# Shaping a minibinder against yeast nicotinamidase

The target is nicotinamidase from Saccharomyces cerevisiae.

Target sequence: MKTLIVVDMQNDFISPLGSLTVPKGEELINPISDLMQDADRDWHRIVVTRDWHPSRHISFAKNHKDKEPYSTYTYHSPRPGDDSTQEGILWPVHCVKNTWGSQLVDQIMDQVVTKHIKIVDKGFLTDREYYSAFHDIWNFHKTDMNKYLEKHHTDEVYIVGVALEYCVKATAISAAELGYKTTVLLDYTRPISDDPEVINKVKEELKAHNINVVDK

Starting binder, 63 residues: MSEEEYLKELLKEIEKLKEMFAAGEDFDLEKHEDFMYEMKEKFPDDAEWIATVFYALLIRRQR

A model of the two together, with the target as the first chain:
Amino acid sequence: MKTLIVVDMQNDFISPLGSLTVPKGEELINPISDLMQDADRDWHRIVVTRDWHPSRHISFAKNHKDKEPYSTYTYHSPRPGDDSTQEGILWPVHCVKNTWGSQLVDQIMDQVVTKHIKIVDKGFLTDREYYSAFHDIWNFHKTDMNKYLEKHHTDEVYIVGVALEYCVKATAISAAELGYKTTVLLDYTRPISDDPEVINKVKEELKAHNINVVDK
Amino acid sequence: MSEEEYLKELLKEIEKLKEMFAAGEDFDLEKHEDFMYEMKEKFPDDAEWIATVFYALLIRRQR
Repeated sequence: MKTLIVVDMQNDFISPLGSLTVPKGEELINPISDLMQDADRDWHRIVVTRDWHPSRHISFAKNHKDKEPYSTYTYHSPRPGDDSTQEGILWPVHCVKNTWGSQLVDQIMDQVVTKHIKIVDKGFLTDREYYSAFHDIWNFHKTDMNKYLEKHHTDEVYIVGVALEYCVKATAISAAELGYKTTVLLDYTRPISDDPEVINKVKEELKAHNINVVDK
Repeated sequence: MSEEEYLKELLKEIEKLKEMFAAGEDFDLEKHEDFMYEMKEKFPDDAEWIATVFYALLIRRQR
């Protein structure tokens, strides 16, 4: 059974008025809406994901003394007695739960309502980053994504949305690691970066995980 | 109730909600809590989904 996963089509990422607008992200609204309605794709299920952050989320630069948005940050494991770390990025405040910024863009939300589409929220635990719609960056906390996919007998996942090099990539890798036949529809994604080398590195990383990267 | 009947009733309630917002009906805190309580009893597996839909419709109207 095929499931389409639509990653983070939210106002803060897609709207020109958003706090963390993905370049050319607004161009995805109509193509993704059409893809969700395309009977020839034979979607057994569609899932939409949302970044859904408390205002004090650890990934927000504002919540750290003397840190700027887009700066590097060493994340520490949230488990007591675990000294492991991961390098990451601090962000502008974005997708704060129950705000305009965290809402799905209207056209995608209309599909959610009409088709009773499953919504998976991520990033609601204050002390850890997710990116992946399946779990946090430590793989300690799991969302309900995999339970939903198993319940509906998913064999293949197709992944679209924003941002290619963050939530899209991480979600695709998690799906592949869980054993799903995974495809990223590249033309239905947009990166934050304009650097072609970042895009090429993402494509190579996806292929290294046996993820199909196709344009359409 | 069959899955098909459950979905039909859920979408019927959502259409009612859309009509209420289109008519400019106000939802104060008490009315919101009463609505969500009723929906949670009728549709226990979709309480979060309904809350999300309600809030999305509310935010859209305020803009």

The site spans the target's helical residues W100, D106, M109, D110, V112 and V113, strand residues R50 and I119, and loop residues including N98, Q103, H116 and I117. The binder meets it mainly through helix 3. All structures and binding outcomes here are computed rather than measured, so they may be mistaken. Each trial mutates the best binder so far, called the baseline.

## Trial 1

What follows from Y to Q at position 55, A to Q at position 56, R to I at position 60 and R to Y at position 63?

Predicted affinity decreases sharply. In the baseline, this end of the binder touches target N98, W100, Q103 and M109, and its arginines form salt bridges in the D106/D110 patch. The mutant has no reliable placement. Lost charge pairing may contribute, but no mutation is isolated.

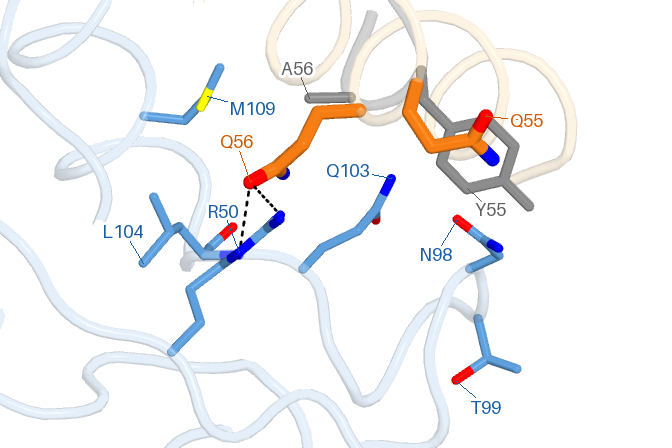
A to Q at position 56 and Y to Q at position 55 near target N98, Q103 and M109, with old side chains gray, new ones orange and target residues blue. These views use one predicted model apiece and draw its polar contacts as dashes; the description keeps to bonds found in a majority of the models.

## Trial 2

What about L to Q at position 10, W to S at position 49, and R to Y at positions 60 and 63?

The result is a large predicted loss. The mutations replace a leucine against target H116, a tryptophan against V112, V113 and H116, and both salt-bridging arginines. Where the mutant sits is uncertain.

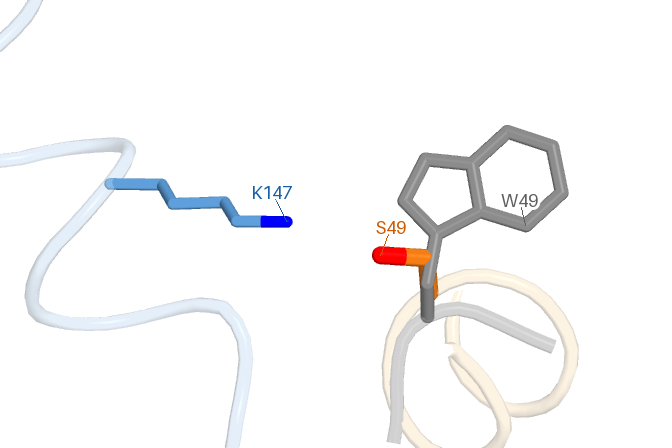
W to S at position 49 near target K147, with the old binder overlaid on the new pose.

## Trial 3

How does the binder fare with W to H at position 49 and R to K at position 60?

It is predicted to bind far more weakly, without a dependable pose. Lysine keeps the positive charge, which casts suspicion on the smaller, more polar histidine, though either helix 3 mutation could matter.

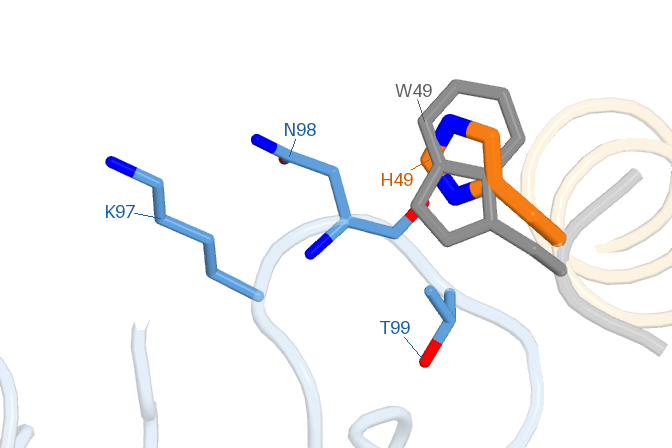
W to H at position 49 near target K97, N98 and T99, with the old binder overlaid on the new pose.

## Trial 4

What do W to Y at position 49 and R to I at position 63 do?

They are predicted to weaken binding greatly, and the new contacts are unclear. Tyrosine may fail to reproduce W49's hydrogen bond to the target's I117 backbone, while isoleucine cannot replace R63's salt bridge with target D106.

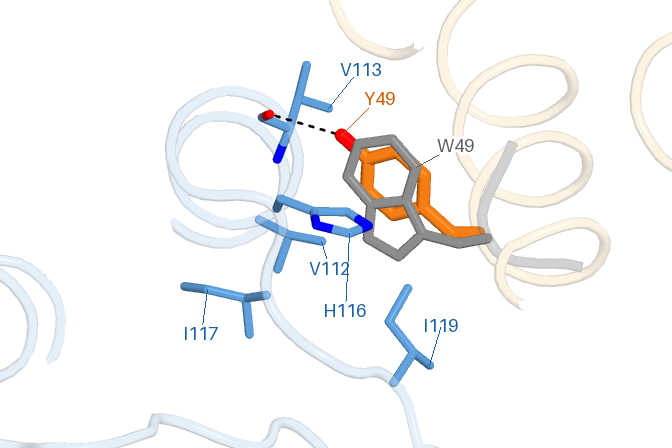
W to Y at position 49 beside target V112, V113, H116 and I117.

## Trial 5

What is the effect of L to Q at position 10 alone?

This design is predicted to bind worse. The helix 1 residue trades packing against target H116 for a hydrogen bond, while binder D46 loses its own bond to that histidine. Binder Y55 also leaves target N98, although I59 gains contact there. Nonpolar packing appears to suit position 10 better.

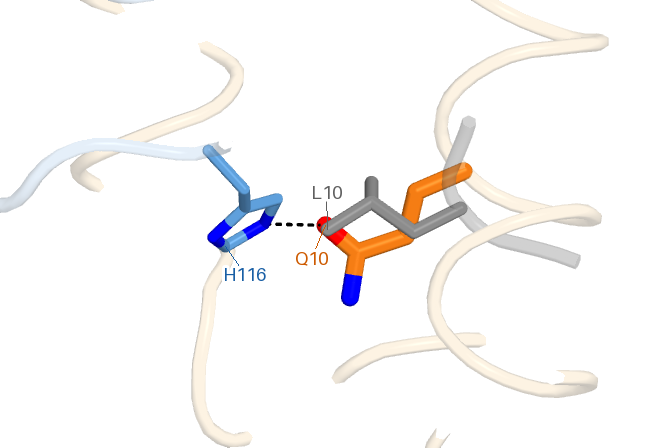
L to Q at position 10 beside target H116.

## Trial 6

What happens with T to Y at position 52, in helix 3?

Predicted affinity decreases. Tyrosine keeps threonine's contact with target I119 and adds a hydrogen bond to D121, but binder W49 loses touch with target V112. The bulky ring may disturb its neighbour's fit.

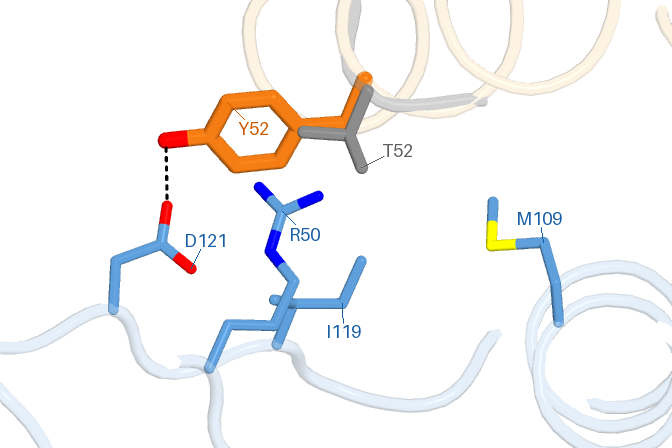
T to Y at position 52 among target R50, I119 and D121.

## Trial 7

What comes of E to D at position 5, E to Y at position 33, W to Y at position 49 and T to N at position 52?

A large predicted loss follows, with no trustworthy pose. Binder E5 and E33 have no lasting target contacts, so the likelier causes are replacing W49 or changing T52, which rests against target I119.

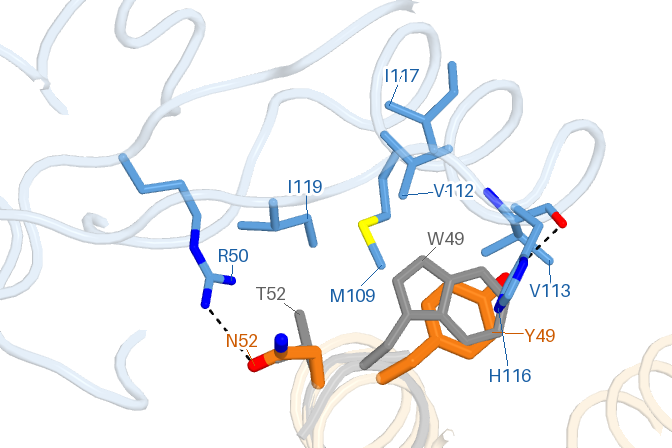
W to Y at position 49 and T to N at position 52 near target V113, H116 and I119.

## Trial 8

How does T to Q at position 52 compare?

The mutant is predicted to bind more tightly and becomes the baseline. Glutamine still lies against target I119 and adds hydrogen bonds to its backbone and to D121. These apparently outweigh the loss of binder Y55's bond to the target's N98 backbone and a close approach of like charges, binder E48 and target D144.

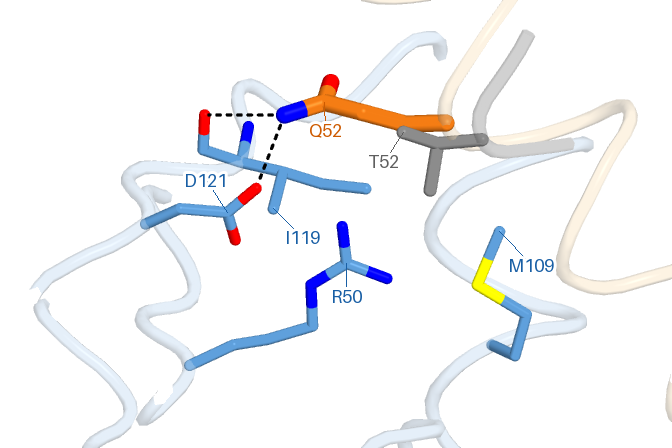
T to Q at position 52 among target R50, I119 and D121.

## Trial 9

What results from L to S at position 10, W to M at position 49, V to I at position 53 and R to M at position 60?

Predicted affinity decreases steeply. The original residues cover target M109, V112, V113 and H116 and pair with D106 and D110. Methionine offers neither tryptophan's ring nor arginine's charge, but the mutant's pose is uncertain and the effects cannot be separated.

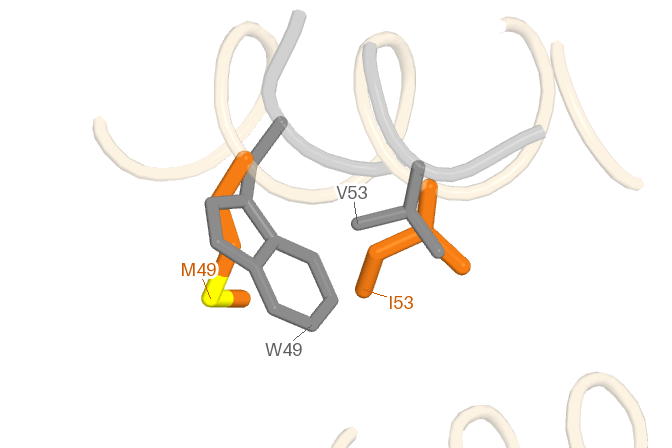
W to M at position 49 and V to I at position 53, with the old binder overlaid and no target residue close enough to draw.

## Trial 10

What does Q to M at position 52 change?

It is predicted to weaken binding. Methionine is similar in length and still touches target I119, but the hydrogen bonds to that backbone and D121 disappear. This suggests that glutamine's polar tip matters.

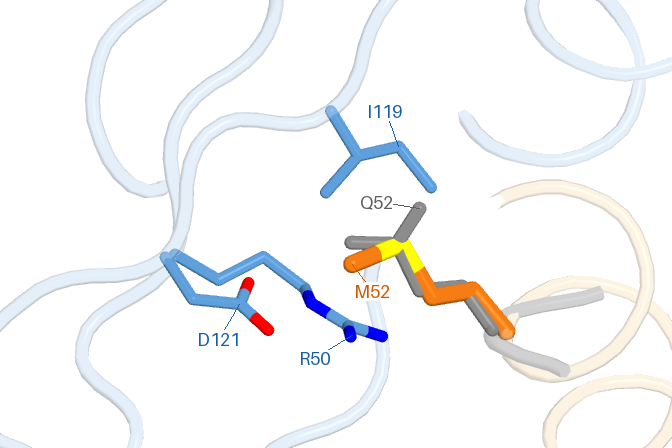
Q to M at position 52 near target R50, I119 and D121.

## Trial 11

What happens with W to I at position 49 alone?

The binder is predicted to bind far worse and cannot be placed reliably. This isolates W49: isoleucine is hydrophobic, but probably too small to span target V112, V113 and H116, and its side chain cannot hydrogen-bond to the I117 backbone.

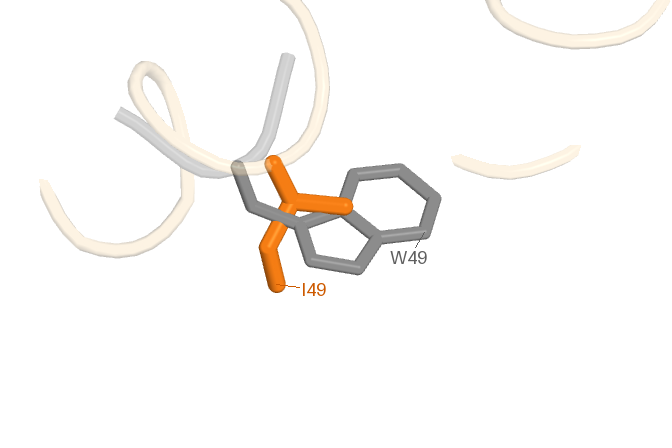
W to I at position 49, with the old binder overlaid and no target residue close enough to draw.

## Trial 12

What about K to R at position 40, P to G at position 44, Q to D at position 52 and Y to M at position 55?

Predicted affinity is about unchanged, so the baseline stays. Aspartate exchanges glutamine's hydrogen bonds for a salt bridge with target R50, but sits near the negative D121, so the effects may cancel. M55 touches target N98 as tyrosine does, and positions 40 and 44 make no steady contact.

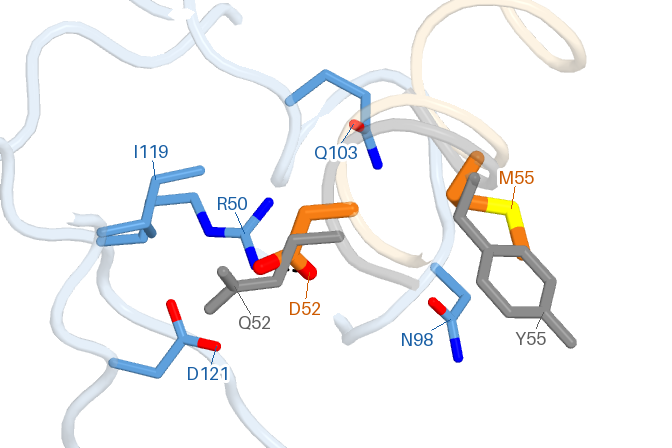
Q to D at position 52 and Y to M at position 55 near target R50, N98 and D121.

## Trial 13

How does Q to W at position 52 fare?

It brings a large predicted loss and leaves the pose unresolved. Glutamine's bonding to target I119 and D121 has no evident replacement. As with tyrosine, a large ring seems to fit poorly here.

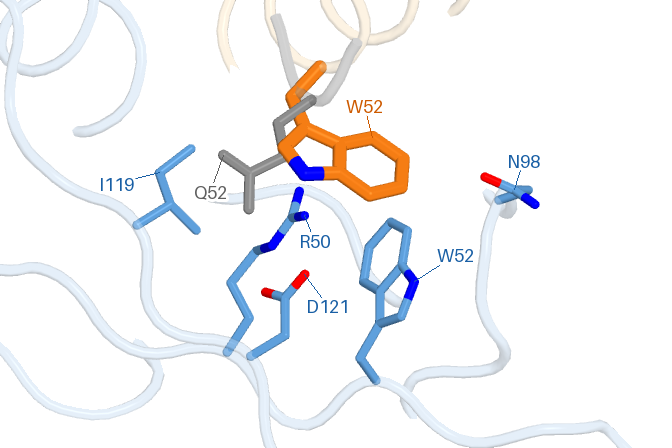
Q to W at binder position 52 near the target's R50, W52, I119 and D121.

## Trial 14

What follows from K to R at position 8, E to R at position 19, Q to S at position 52 and Y to M at position 55?

Predicted affinity increases, and all four mutations enter the baseline. Serine hydrogen-bonds to target R50 in place of glutamine's I119 and D121 contacts. Binder W49 now reaches I119, perhaps because serine leaves room, and binder E48 no longer crowds target D144. M55 keeps the N98 contact, while the helix 1 arginines have no steady partner. No single mutation can take the credit.

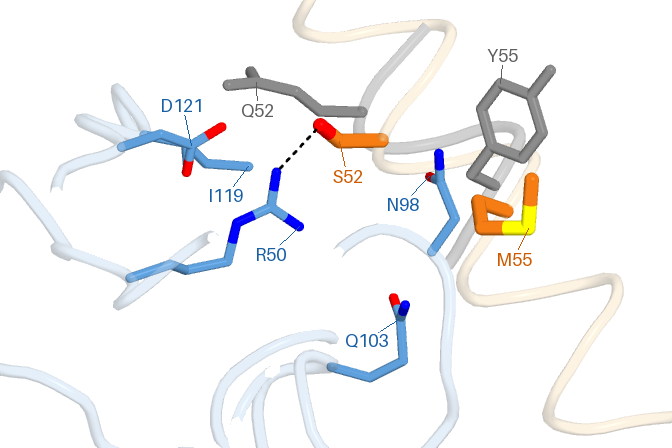
Q to S at position 52 and Y to M at position 55 near target R50, N98 and I119.

## Trial 15

What does W to Y at position 49 do by itself?

The mutant is predicted to bind much more weakly, with no convincing pose. Tryptophan covers target V112, V113, H116 and I119 while bonding to the I117 backbone. Tyrosine is also an aromatic hydrogen-bond donor, so the indole's size and geometry probably matter.

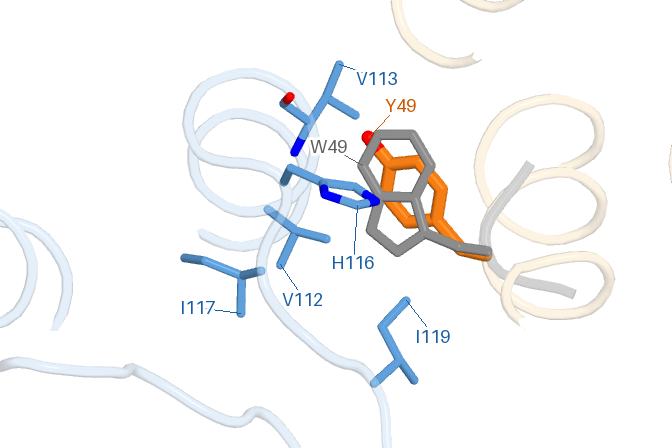
W to Y at position 49 beside target V112, V113, H116, I117 and I119.

## Trial 16

What comes of K to E at position 12, I to V at position 14, K to E at position 31 and R to Y at position 61?

Predicted binding holds roughly level, and none is kept. Only V14 contacts the target, meeting V113 where isoleucine just grazes it. Binder K18 gains a salt bridge with target D110, possibly offset by reduced packing from binder L10, W49 and V53.

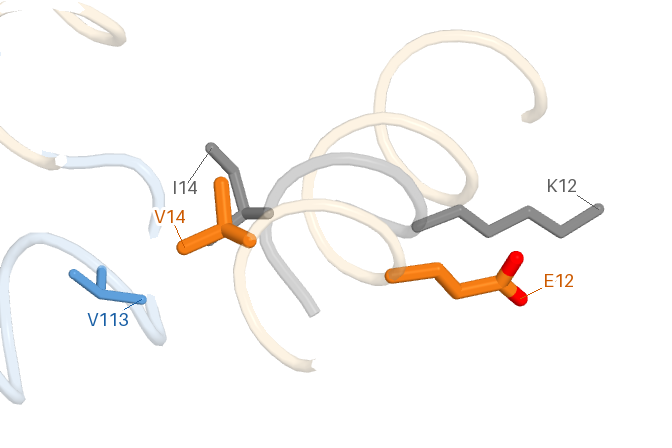
I to V at position 14 and K to E at position 12, with target V113.

## Trial 17

What about I to V at position 14 with A to S at position 51?

There is no clear predicted gain or loss, so the baseline stands. Either residue at position 14 only brushes target V113, and position 51 has no steady contact. Changes elsewhere may balance: binder R60 bonds to the target's D106 backbone, while V53 leaves target M109.

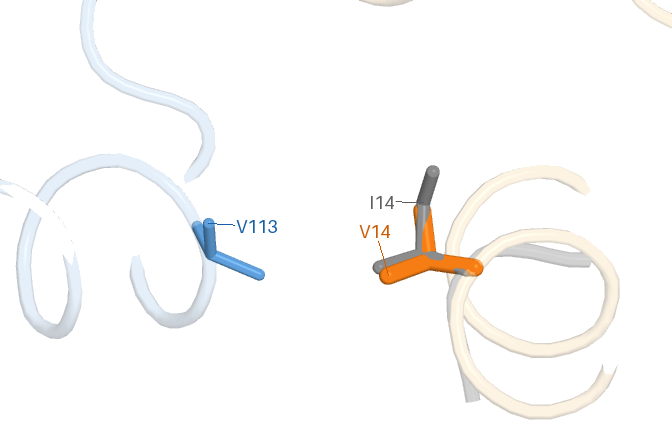
I to V at position 14 near target V113.

## Trial 18

What do H to A at position 32 and D to N at position 34 do?

Together they are predicted to strengthen binding, and both are kept. Neither helix 2 position steadily touches the target before or after, so the contacts do not explain the gain.

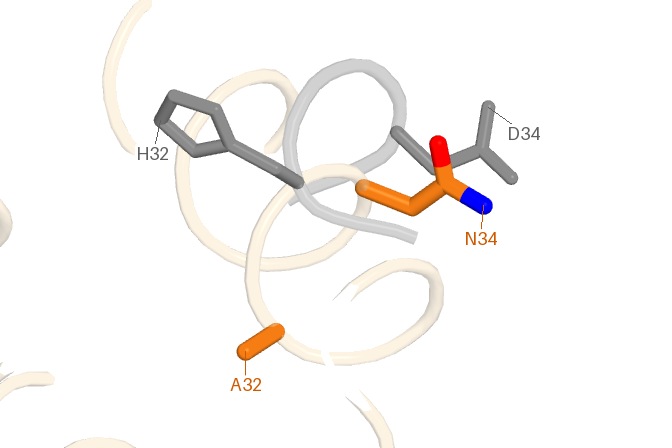
H to A at position 32 and D to N at position 34, with the old binder overlaid and no target residue close enough to draw.

## What this target wants

The best design comes from trial 18 and is predicted to bind far more tightly than the start. It carries R8, R19, A32, N34, S52 and M55.

Final sequence: MSEEEYLRELLKEIEKLKRMFAAGEDFDLEKAENFMYEMKEKFPDDAEWIASVFMALLIRRQR

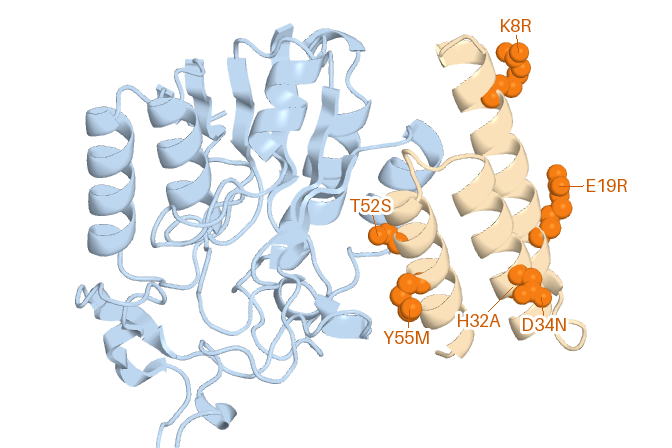
The final complex, with the target pale blue, the binder pale orange and side chains that differ from the start as orange spheres.

The predictions most clearly favor tryptophan at binder position 49, against target V112, V113, H116 and I119 and bonded to the I117 backbone. They also favor leucine at position 10 against H116, and a small or flexible polar residue at position 52: glutamine reaching I119 and D121, or serine reaching R50.

The best design also holds nonpolar V53 and A56 against target M109, M55 against N98, I59 and R63 against W100, and positive R60 beside D106 and D110, although no trial tests these individually.

The predictions argue against replacing W49, even with tyrosine, and against large rings or methionine at position 52. An added hydrogen bond can still come with a predicted loss when neighbouring contacts give way.